Mutating a minibinder against a Bacillota four helix bundle protein

The target was a four helix bundle protein from Bacillota.

Target sequence: MSSPLGDKSKAFALEIIKICNEVKRSKRESVLTNQLIRSGTSIGANIREAFYGHSRADFVAKLQIALKECAESEYWLELLIESEYYNDSAILEQCVEMKKLLISSINTAKKNMK

Starting binder sequence: MSEEIKEMAEKLISFFDDFVENAKKESGSEKSIQELKDWGNGDIDYVINHPDDDEHVEKIRKIFVI

Structure prediction before any mutation:
Amino acid sequence: MSSPLGDKSKAFALEIIKICNEVKRSKRESVLTNQLIRSGTSIGANIREAFYGHSRADFVAKLQIALKECAESEYWLELLIESEYYNDSAILEQCVEMKKLLISSINTAKKNMK
Amino acid sequence: MSEEIKEMAEKLISFFDDFVENAKKESGSEKSIQELKDWGNGDIDYVINHPDDDEHVEKIRKIFVI
């Protein structure tokens, strides 16, 4: 089942991999980029797991993990941009949009848990 | 259409209406809001037209209806 969360998180993960590989190559920076690759690819993994859960509670729990990873990725991106290791804010806007969808998904699912 | 499928469709409509409203409250983009609407309509249509796909219908039920 293809969802906007699944599609956006996969597109984000692929872009993160591309960006991190370029920064590693051009700037010889791997500490921040290693953190970002891990957190940025984990978002979609947890979203996929949410759709394979056995209950509404499993769904919410996995989305909450995805949201945590999204917030962590946001921070690493802010550091890369503000330190001038990377100079394009478009990926940060993608991250923020995905965060908004995760928050709305969690709030909707929690409202209907009874 | 069976009463069970009608009830499930009604709950999905309500769930996705709430989802769209919450995405608007988070200032989600117009594109993201339209993608949520399209996804919701697709799931509702699938439940109505493929009620015998027990695995997929049960997955939707576990997440969105129950």

All structures and changes in binding described here were predicted by computation, not measured.

1. The first mutant added Glu35Leu and Val65Thr to the starting binder, the initial incumbent. Glu35, in helix 2, lay against target Pro4 and formed a salt bridge with target Lys8, while Val65, in helix 3, grazed target Arg56. The pair probably left the binder holding the target far less tightly, according to the model, and was discarded. No reliable pose emerged. Leucine cannot form the salt bridge, a plausible cost, although neither mutation was tested alone.

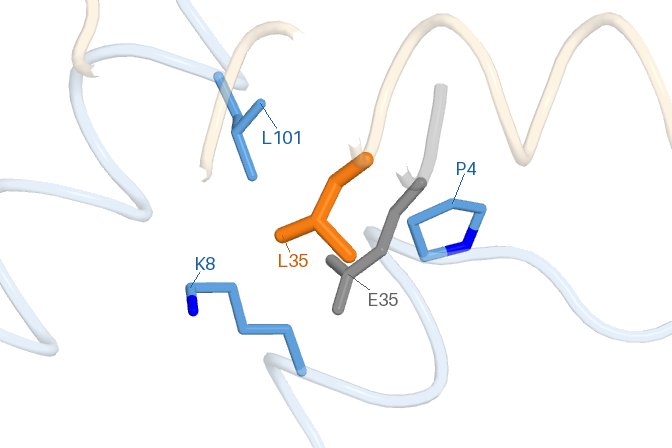
Glu35Leu near target Pro4, Lys8 and Leu101, with the old side chain gray, the new one orange and target residues blue. The close-ups each come from a single predicted structure, whose polar contacts are dashed; the discussion ignores those that don't recur across predictions.

2. Phe19Leu changed a helix 1 residue that rested on target Ser104, Ser105 and Thr108. In this mutant, predicted recognition of the target was greatly improved, and it became the incumbent. Leucine kept the same neighbors, and binder Lys62 gained a backbone-to-backbone hydrogen bond with target Arg56. A smaller, more flexible hydrophobic group may have fitted these short side chains better than a rigid ring, letting the rest of the binder settle.

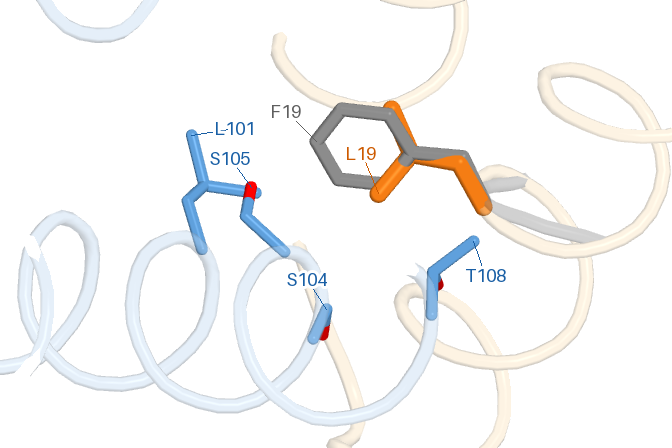
Phe19Leu beside target Leu101, Ser104, Ser105 and Thr108.

3. Trp39Phe altered the helix 2 residue covering target Ser3, Pro4 and Phe51. It seemed from the prediction that this mutation, placed in the incumbent, was highly unfavorable to binding, and it was dropped. The mutant could not be positioned with confidence. At this stage, the binder may have depended on tryptophan's broad ring to span the target's N-terminus and Phe51.

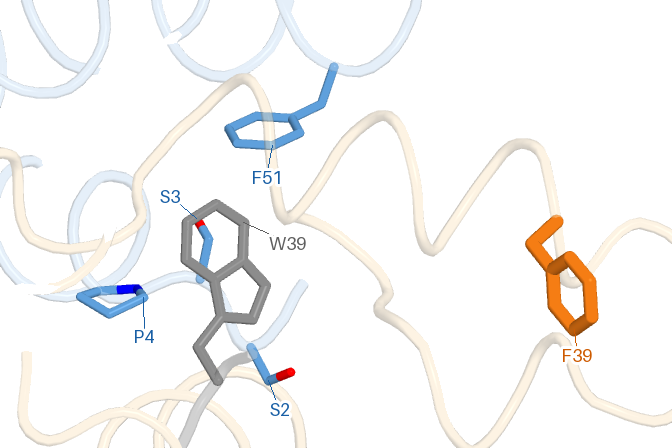
Trp39Phe, overlaid on the earlier pose, with target Ser2, Ser3, Pro4 and Phe51.

4. Asp18Glu lengthened a helix 1 side chain that only brushed target Thr108, Lys111 and Asn112. Introduced into the binder, it gave a predicted affinity that was roughly conserved, so the incumbent stayed. Glutamate leaned on target Thr108 and Lys111 and made a salt bridge with the lysine. Such surface pairings often earn little, because both partners give up water and freedom of movement, which may have happened here.

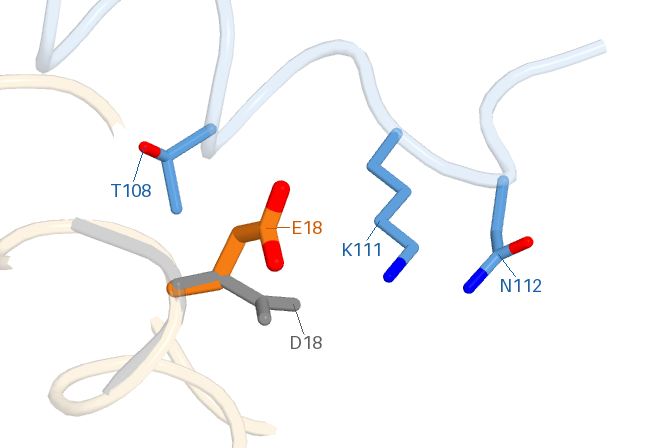
Asp18Glu with target Thr108, Lys111 and Asn112.

5. Glu35Phe and Trp39Lys replaced two helix 2 residues that between them touched target Ser3, Pro4, Lys8 and Phe51. Had the binder taken on both, the expected result would have been a large loss of binding, so neither was kept. The model found no convincing pose. Removing an acid and adding a lysine near target Lys8 may have turned attraction into repulsion, on top of losing the tryptophan's packing.

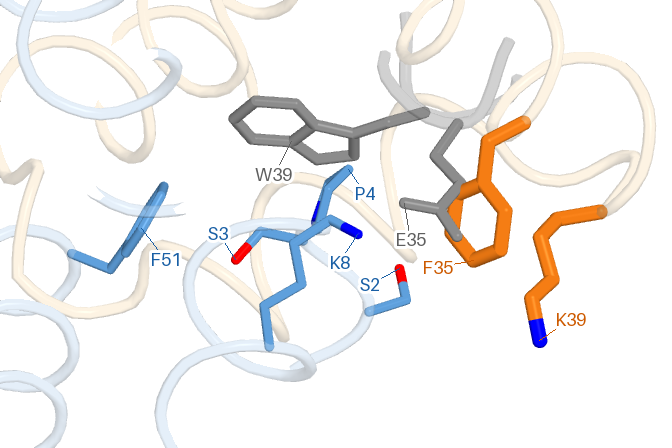
Trp39Lys and Glu35Phe, overlaid on the earlier pose, with target Ser3, Pro4, Lys8 and Phe51.

6. Glu35Gln and Trp39Phe revisited the salt bridge to target Lys8 and the ring over target Ser3, Pro4 and Phe51. Together they probably left the modelled binder attached far less tightly, and the incumbent stood. No dependable structure was obtained. Glutamine has glutamate's shape without its charge, but Trp39Phe alone had already been very costly in this background, so the value of that charge remained unclear.

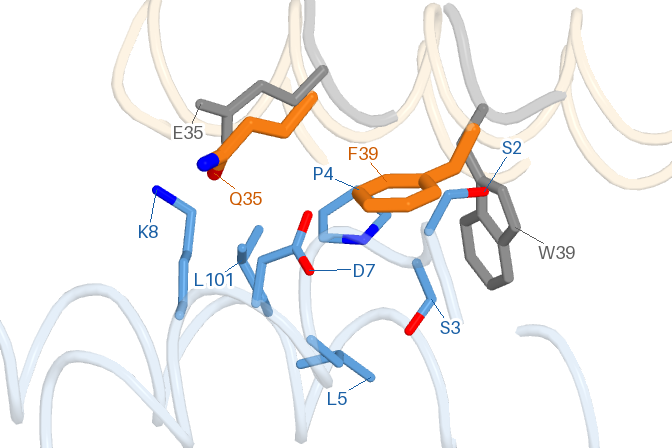
Trp39Phe and Glu35Gln, overlaid on the earlier pose, with target Ser3, Pro4, Lys8 and Leu101.

7. Asp18Asn came with Gly28Arg. Asp18 lightly touched target Thr108, Lys111 and Asn112, and Gly28, in the loop after helix 1, skimmed target Glu97 and Lys100. In this mutant, computed recognition was far poorer than in the incumbent, which was retained. The binding geometry was uncertain. Arginine may have crowded or repelled target Lys100, though losing the charge at binder position 18 could also have mattered.

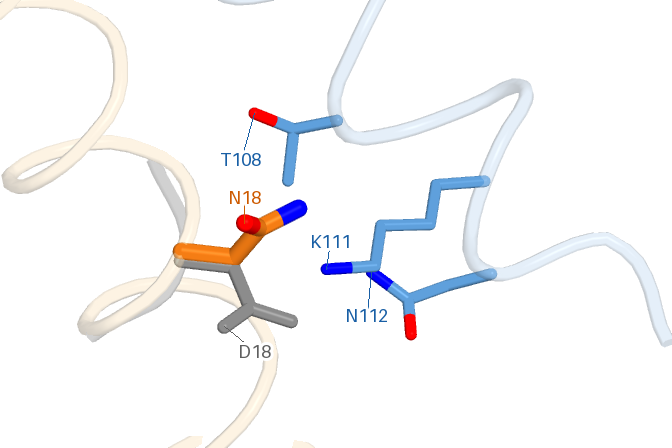
Asp18Asn, overlaid on the earlier pose, with target Thr108, Lys111 and Asn112.

8. Phe15Tyr was paired with Gly28Val. Phe15, in helix 1, sat against target Thr108, Ala109 and Asn112, whereas Gly28 scarcely reached the target. The pair seemed favorable to predicted binding, and both mutations were carried forward. Tyrosine kept the old ring's contacts, while valine nestled against target Lys100 and Leu101. Binder Leu36 also reached target Leu101, although binder Ala23 lost a backbone hydrogen bond to target Ser104. Better hydrophobic cover around that leucine was a plausible cause, but neither mutation could be credited alone.

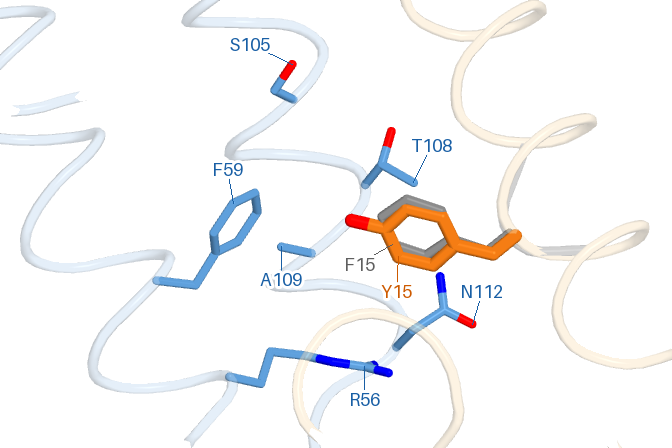
Phe15Tyr among target Arg56, Phe59, Thr108, Ala109 and Asn112.

9. Leu19Val shortened the residue on target Ser104, Ser105 and Thr108. Ile63Gln accompanied it in helix 3, where isoleucine met target Phe51 and Phe59 and made a backbone hydrogen bond to target Arg56. Introduced together, they compromised predicted affinity and were rejected. Of those target partners, valine kept only Thr108 and glutamine only Phe51. Contacts elsewhere came and went, but thinner hydrophobic packing at one or both sites was the likely cost.

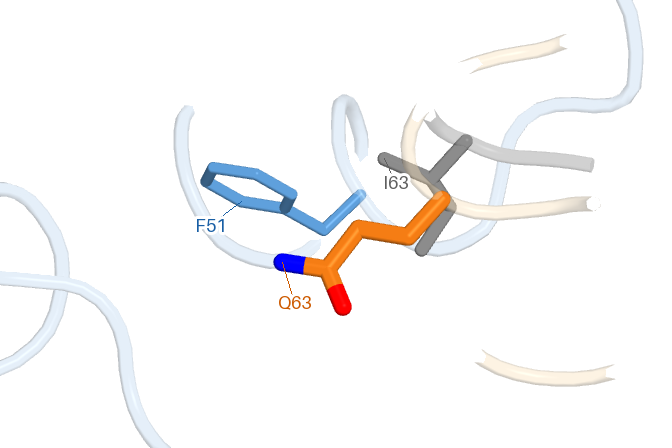
Ile63Gln beside target Phe51, with the old binder overlaid on the new pose.

10. Trp39Phe returned with Asp43Ser, also in helix 2. Trp39 covered target Ser3, Pro4 and Phe51, and Asp43 touched target Met1. Had the incumbent adopted them, predicted binding would have been about the same, so it stayed as it was. Phenylalanine lay along target Met1 through Pro4 without reaching Phe51, and serine hardly met Met1. The contrast with mutant 3 suggested that context mattered: Asp43Ser, or the mutations kept in between, may have made tryptophan dispensable.

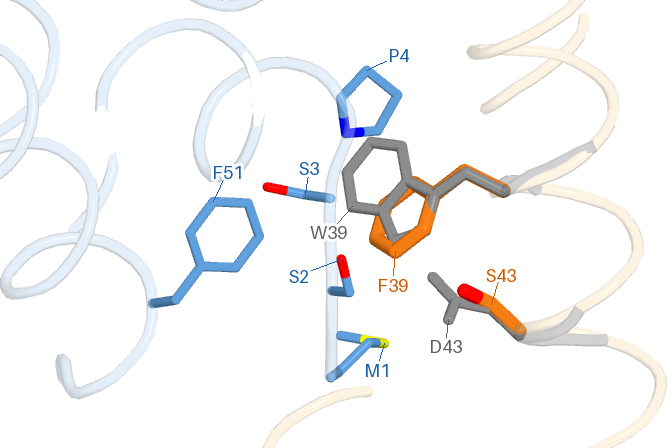
Trp39Phe and Asp43Ser with target Met1, Ser2, Ser3, Pro4 and Phe51.

11. Leu36Arg changed a helix 2 residue lying against target Pro4 and Leu101. By the model's estimate, it probably left the binder gripping far less tightly, and leucine was retained. There was no trustworthy pose to inspect. A long, charged side chain presumably suited this nonpolar spot poorly, especially with target Lys8 and Lys100 in the vicinity.

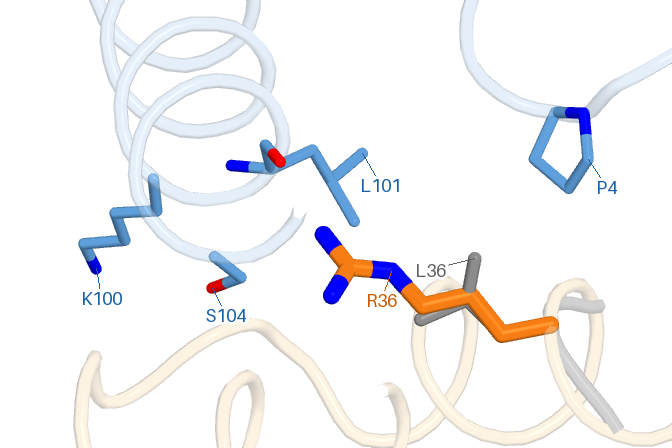
Leu36Arg, overlaid on the earlier pose, with target Pro4, Lys100, Leu101 and Ser104.

12. Leu19His was combined with Ser32Tyr. Leu19 contacted target Ser104, Ser105 and Thr108, while Ser32, in helix 2, hydrogen bonded to target Lys8 and Glu97 and touched Leu101. In this mutant, predicted recognition was poorer than in the incumbent, and it was set aside. Histidine kept leucine's neighbors and added a hydrogen bond to target Ser105, whereas tyrosine touched serine's partners without hydrogen bonding to them. Those lost bonds, or the cost of burying a polar histidine, may have outweighed the gain.

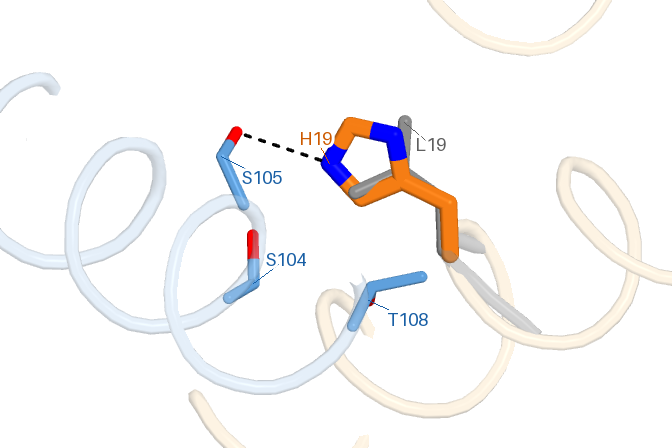
Leu19His with target Ser104, Ser105 and Thr108.

13. Asp43Val and Ile66Asp changed the helix 2 residue on target Met1 and the binder's C-terminal residue, which grazed target Arg56 and Asn112. Placed in the incumbent, they seemed favorable to computed binding, and both were kept. Valine made no stable target contact, and aspartate only skirted target Arg56, Asn112 and Lys114. Elsewhere, binder Asp18 gained a salt bridge to target Lys111, and binder Trp39 reached target Met1. The mutated residues' own contacts did not explain the gain, though an acid near basic target residues might have helped at a distance.

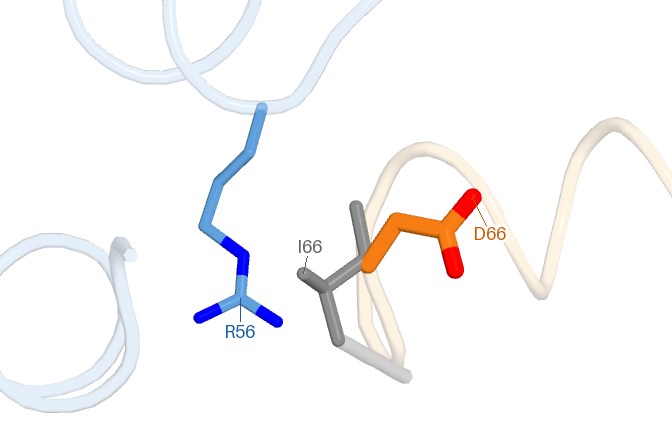
Ile66Asp near target Arg56.

14. Tyr15Ser and Trp39Asn replaced two aromatic residues, the first on target Thr108, Ala109 and Asn112, the second on target Met1, Ser3, Pro4 and Phe51. Introduced into the binder, they lowered predicted affinity and were not retained. Serine barely reached target Thr108, asparagine held only target Pro4, and binder Lys62 lost its backbone bond to target Arg56. Small polar groups apparently could not cover the surface that the rings had.

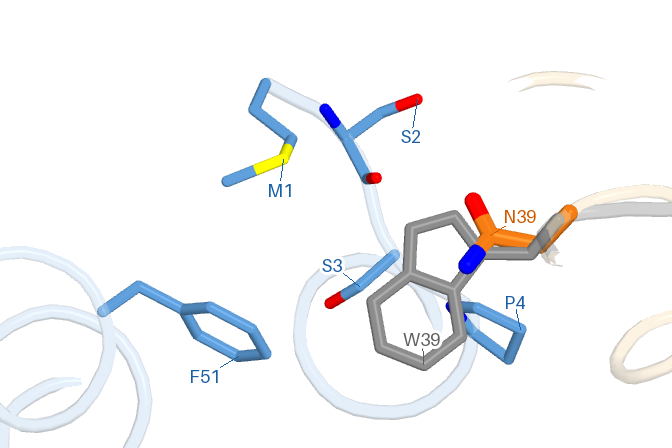
Trp39Asn with target Met1, Ser2, Ser3, Pro4 and Phe51.

15. Lys62His altered a helix 3 residue that rested on target His54 and bonded, backbone to backbone, with target Arg56. Had the binder taken it on, essentially no change in binding would have been expected, and the incumbent remained. Histidine preserved both contacts. A main-chain hydrogen bond needs no particular side chain, which likely explained the tolerance.

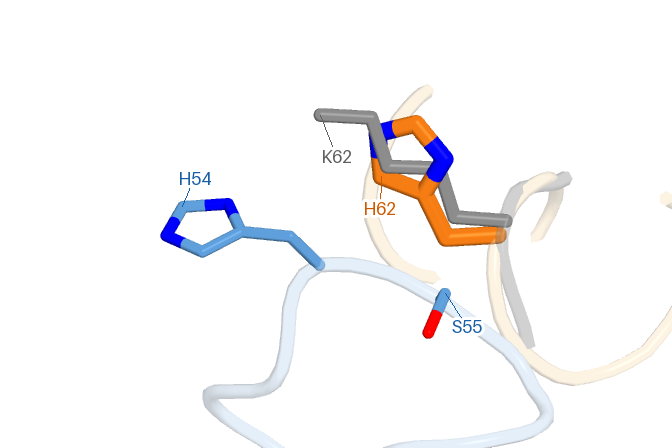
Lys62His beside target His54 and Ser55.

16. Glu26Leu changed a helix 1 residue touching target Ile103, and Lys62Ile changed the partner of target His54 and Arg56. The pair probably left the modelled binder holding about as tightly, and was not adopted. Leucine contacted target Lys100 and Ile103, while isoleucine traded lysine's contacts for target Ser55. Binder Asn22 and Ser27 lost backbone hydrogen bonds to target Ser104 and Lys100, respectively. Added packing may have offset the lost bonds.

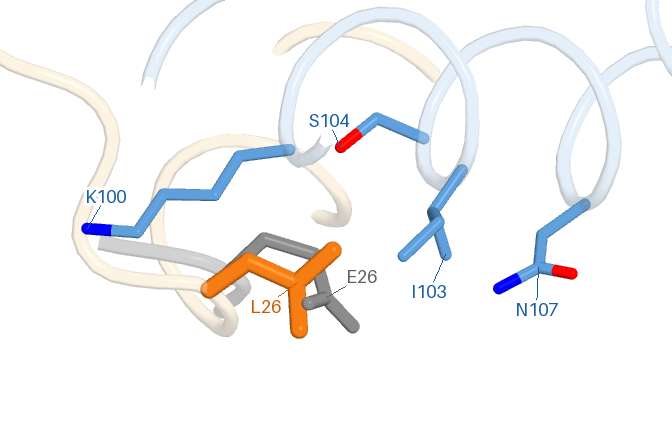
Glu26Leu with target Lys100, Ile103, Ser104 and Asn107.

17. Ser27Gly was joined by Trp39Phe. Ser27, in the loop, made a backbone hydrogen bond to target Lys100, and Trp39 covered target Met1, Ser3, Pro4 and Phe51. In this mutant, predicted recognition roughly equalled that of the incumbent, which stayed. Glycine kept the backbone bond and phenylalanine again followed target Met1 through Pro4, although binder Asn22 lost its backbone bond to target Ser104. As in mutant 10, the smaller ring appeared sufficient in this background.

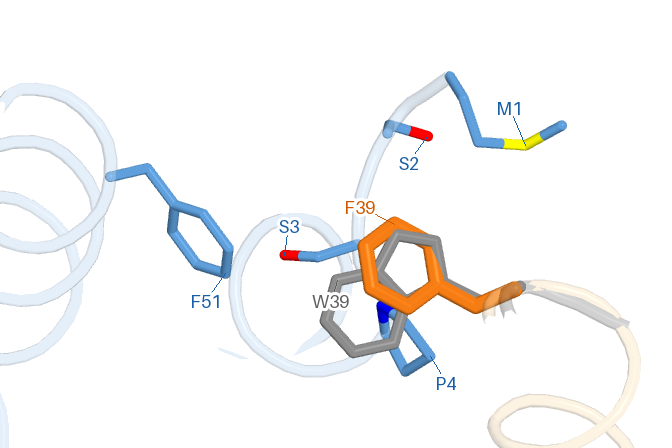
Trp39Phe with target Met1, Ser2, Ser3, Pro4 and Phe51.

18. Val28Asp and Ser32Ala changed the loop residue on target Lys100 and Leu101 and the serine bonded to target Lys8 and Glu97. Placed in the incumbent, they seemed unfavorable to predicted binding and were dropped. Aspartate found no lasting contact, and alanine only brushed target Glu97 and Leu101. Binder Ser29 lost its hydrogen bonds to target Glu97, while binder Ser27 switched from target Lys100 to Glu97. Losing the valine's packing, the serine's hydroxyl or both may have unsettled the loop.

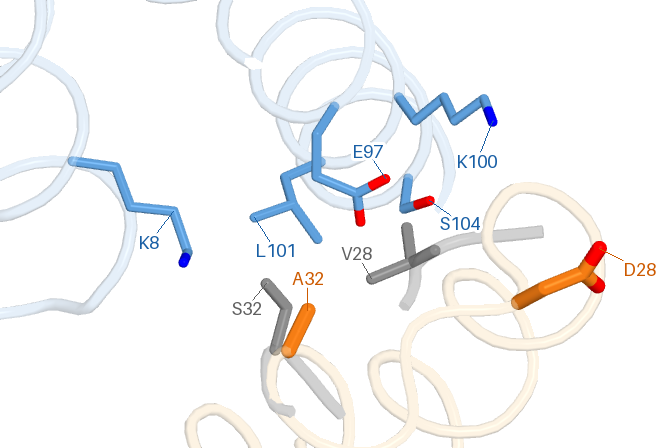
Ser32Ala and Val28Asp with target Lys8, Glu97, Lys100, Leu101 and Ser104.

The best design was mutant 13, carrying Phe15Tyr, Phe19Leu, Gly28Val, Asp43Val and Ile66Asp. It was predicted to bind far better than the starting binder, with a confidently modelled interface.

Final binder sequence: MSEEIKEMAEKLISYFDDLVENAKKESVSEKSIQELKDWGNGVIDYVINHPDDDEHVEKIRKIFVD

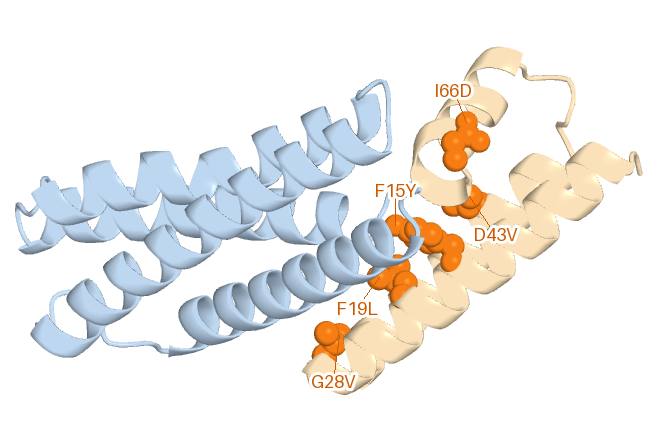
The final complex, with the target pale blue, the binder pale orange and side chains that differ from the start as orange spheres.

Against this target, the predictions favored hydrophobic side chains sized to their sites. The clearest case was leucine at binder position 19, which outperformed phenylalanine on target Ser104, Ser105 and Thr108. Leucine was also much preferred to arginine at position 36, against target Pro4 and Leu101. Position 39 did best with an aromatic ring over the target's N-terminus, and tryptophan was the safer choice across backgrounds. Paired mutations suggested, less directly, an aromatic residue at 15 on target Thr108 and Ala109, valine at 28 on target Lys100 and Leu101, and isoleucine at 63 on target Phe51 and Phe59.

The favored polar contacts ran from binder Ser29, Ser32 and Glu35 to the target's Lys8 and Glu97 patch. Binder Val43 and Asp66 were favored as a pair for unclear reasons, while glutamate at 18 and the mutations tried at 26, 27 and 62 made little difference. The predictions went against mutants that put charged or small polar groups at the hydrophobic sites, or that removed the hydrogen bonds of binder Ser32 or the charge of binder Glu35.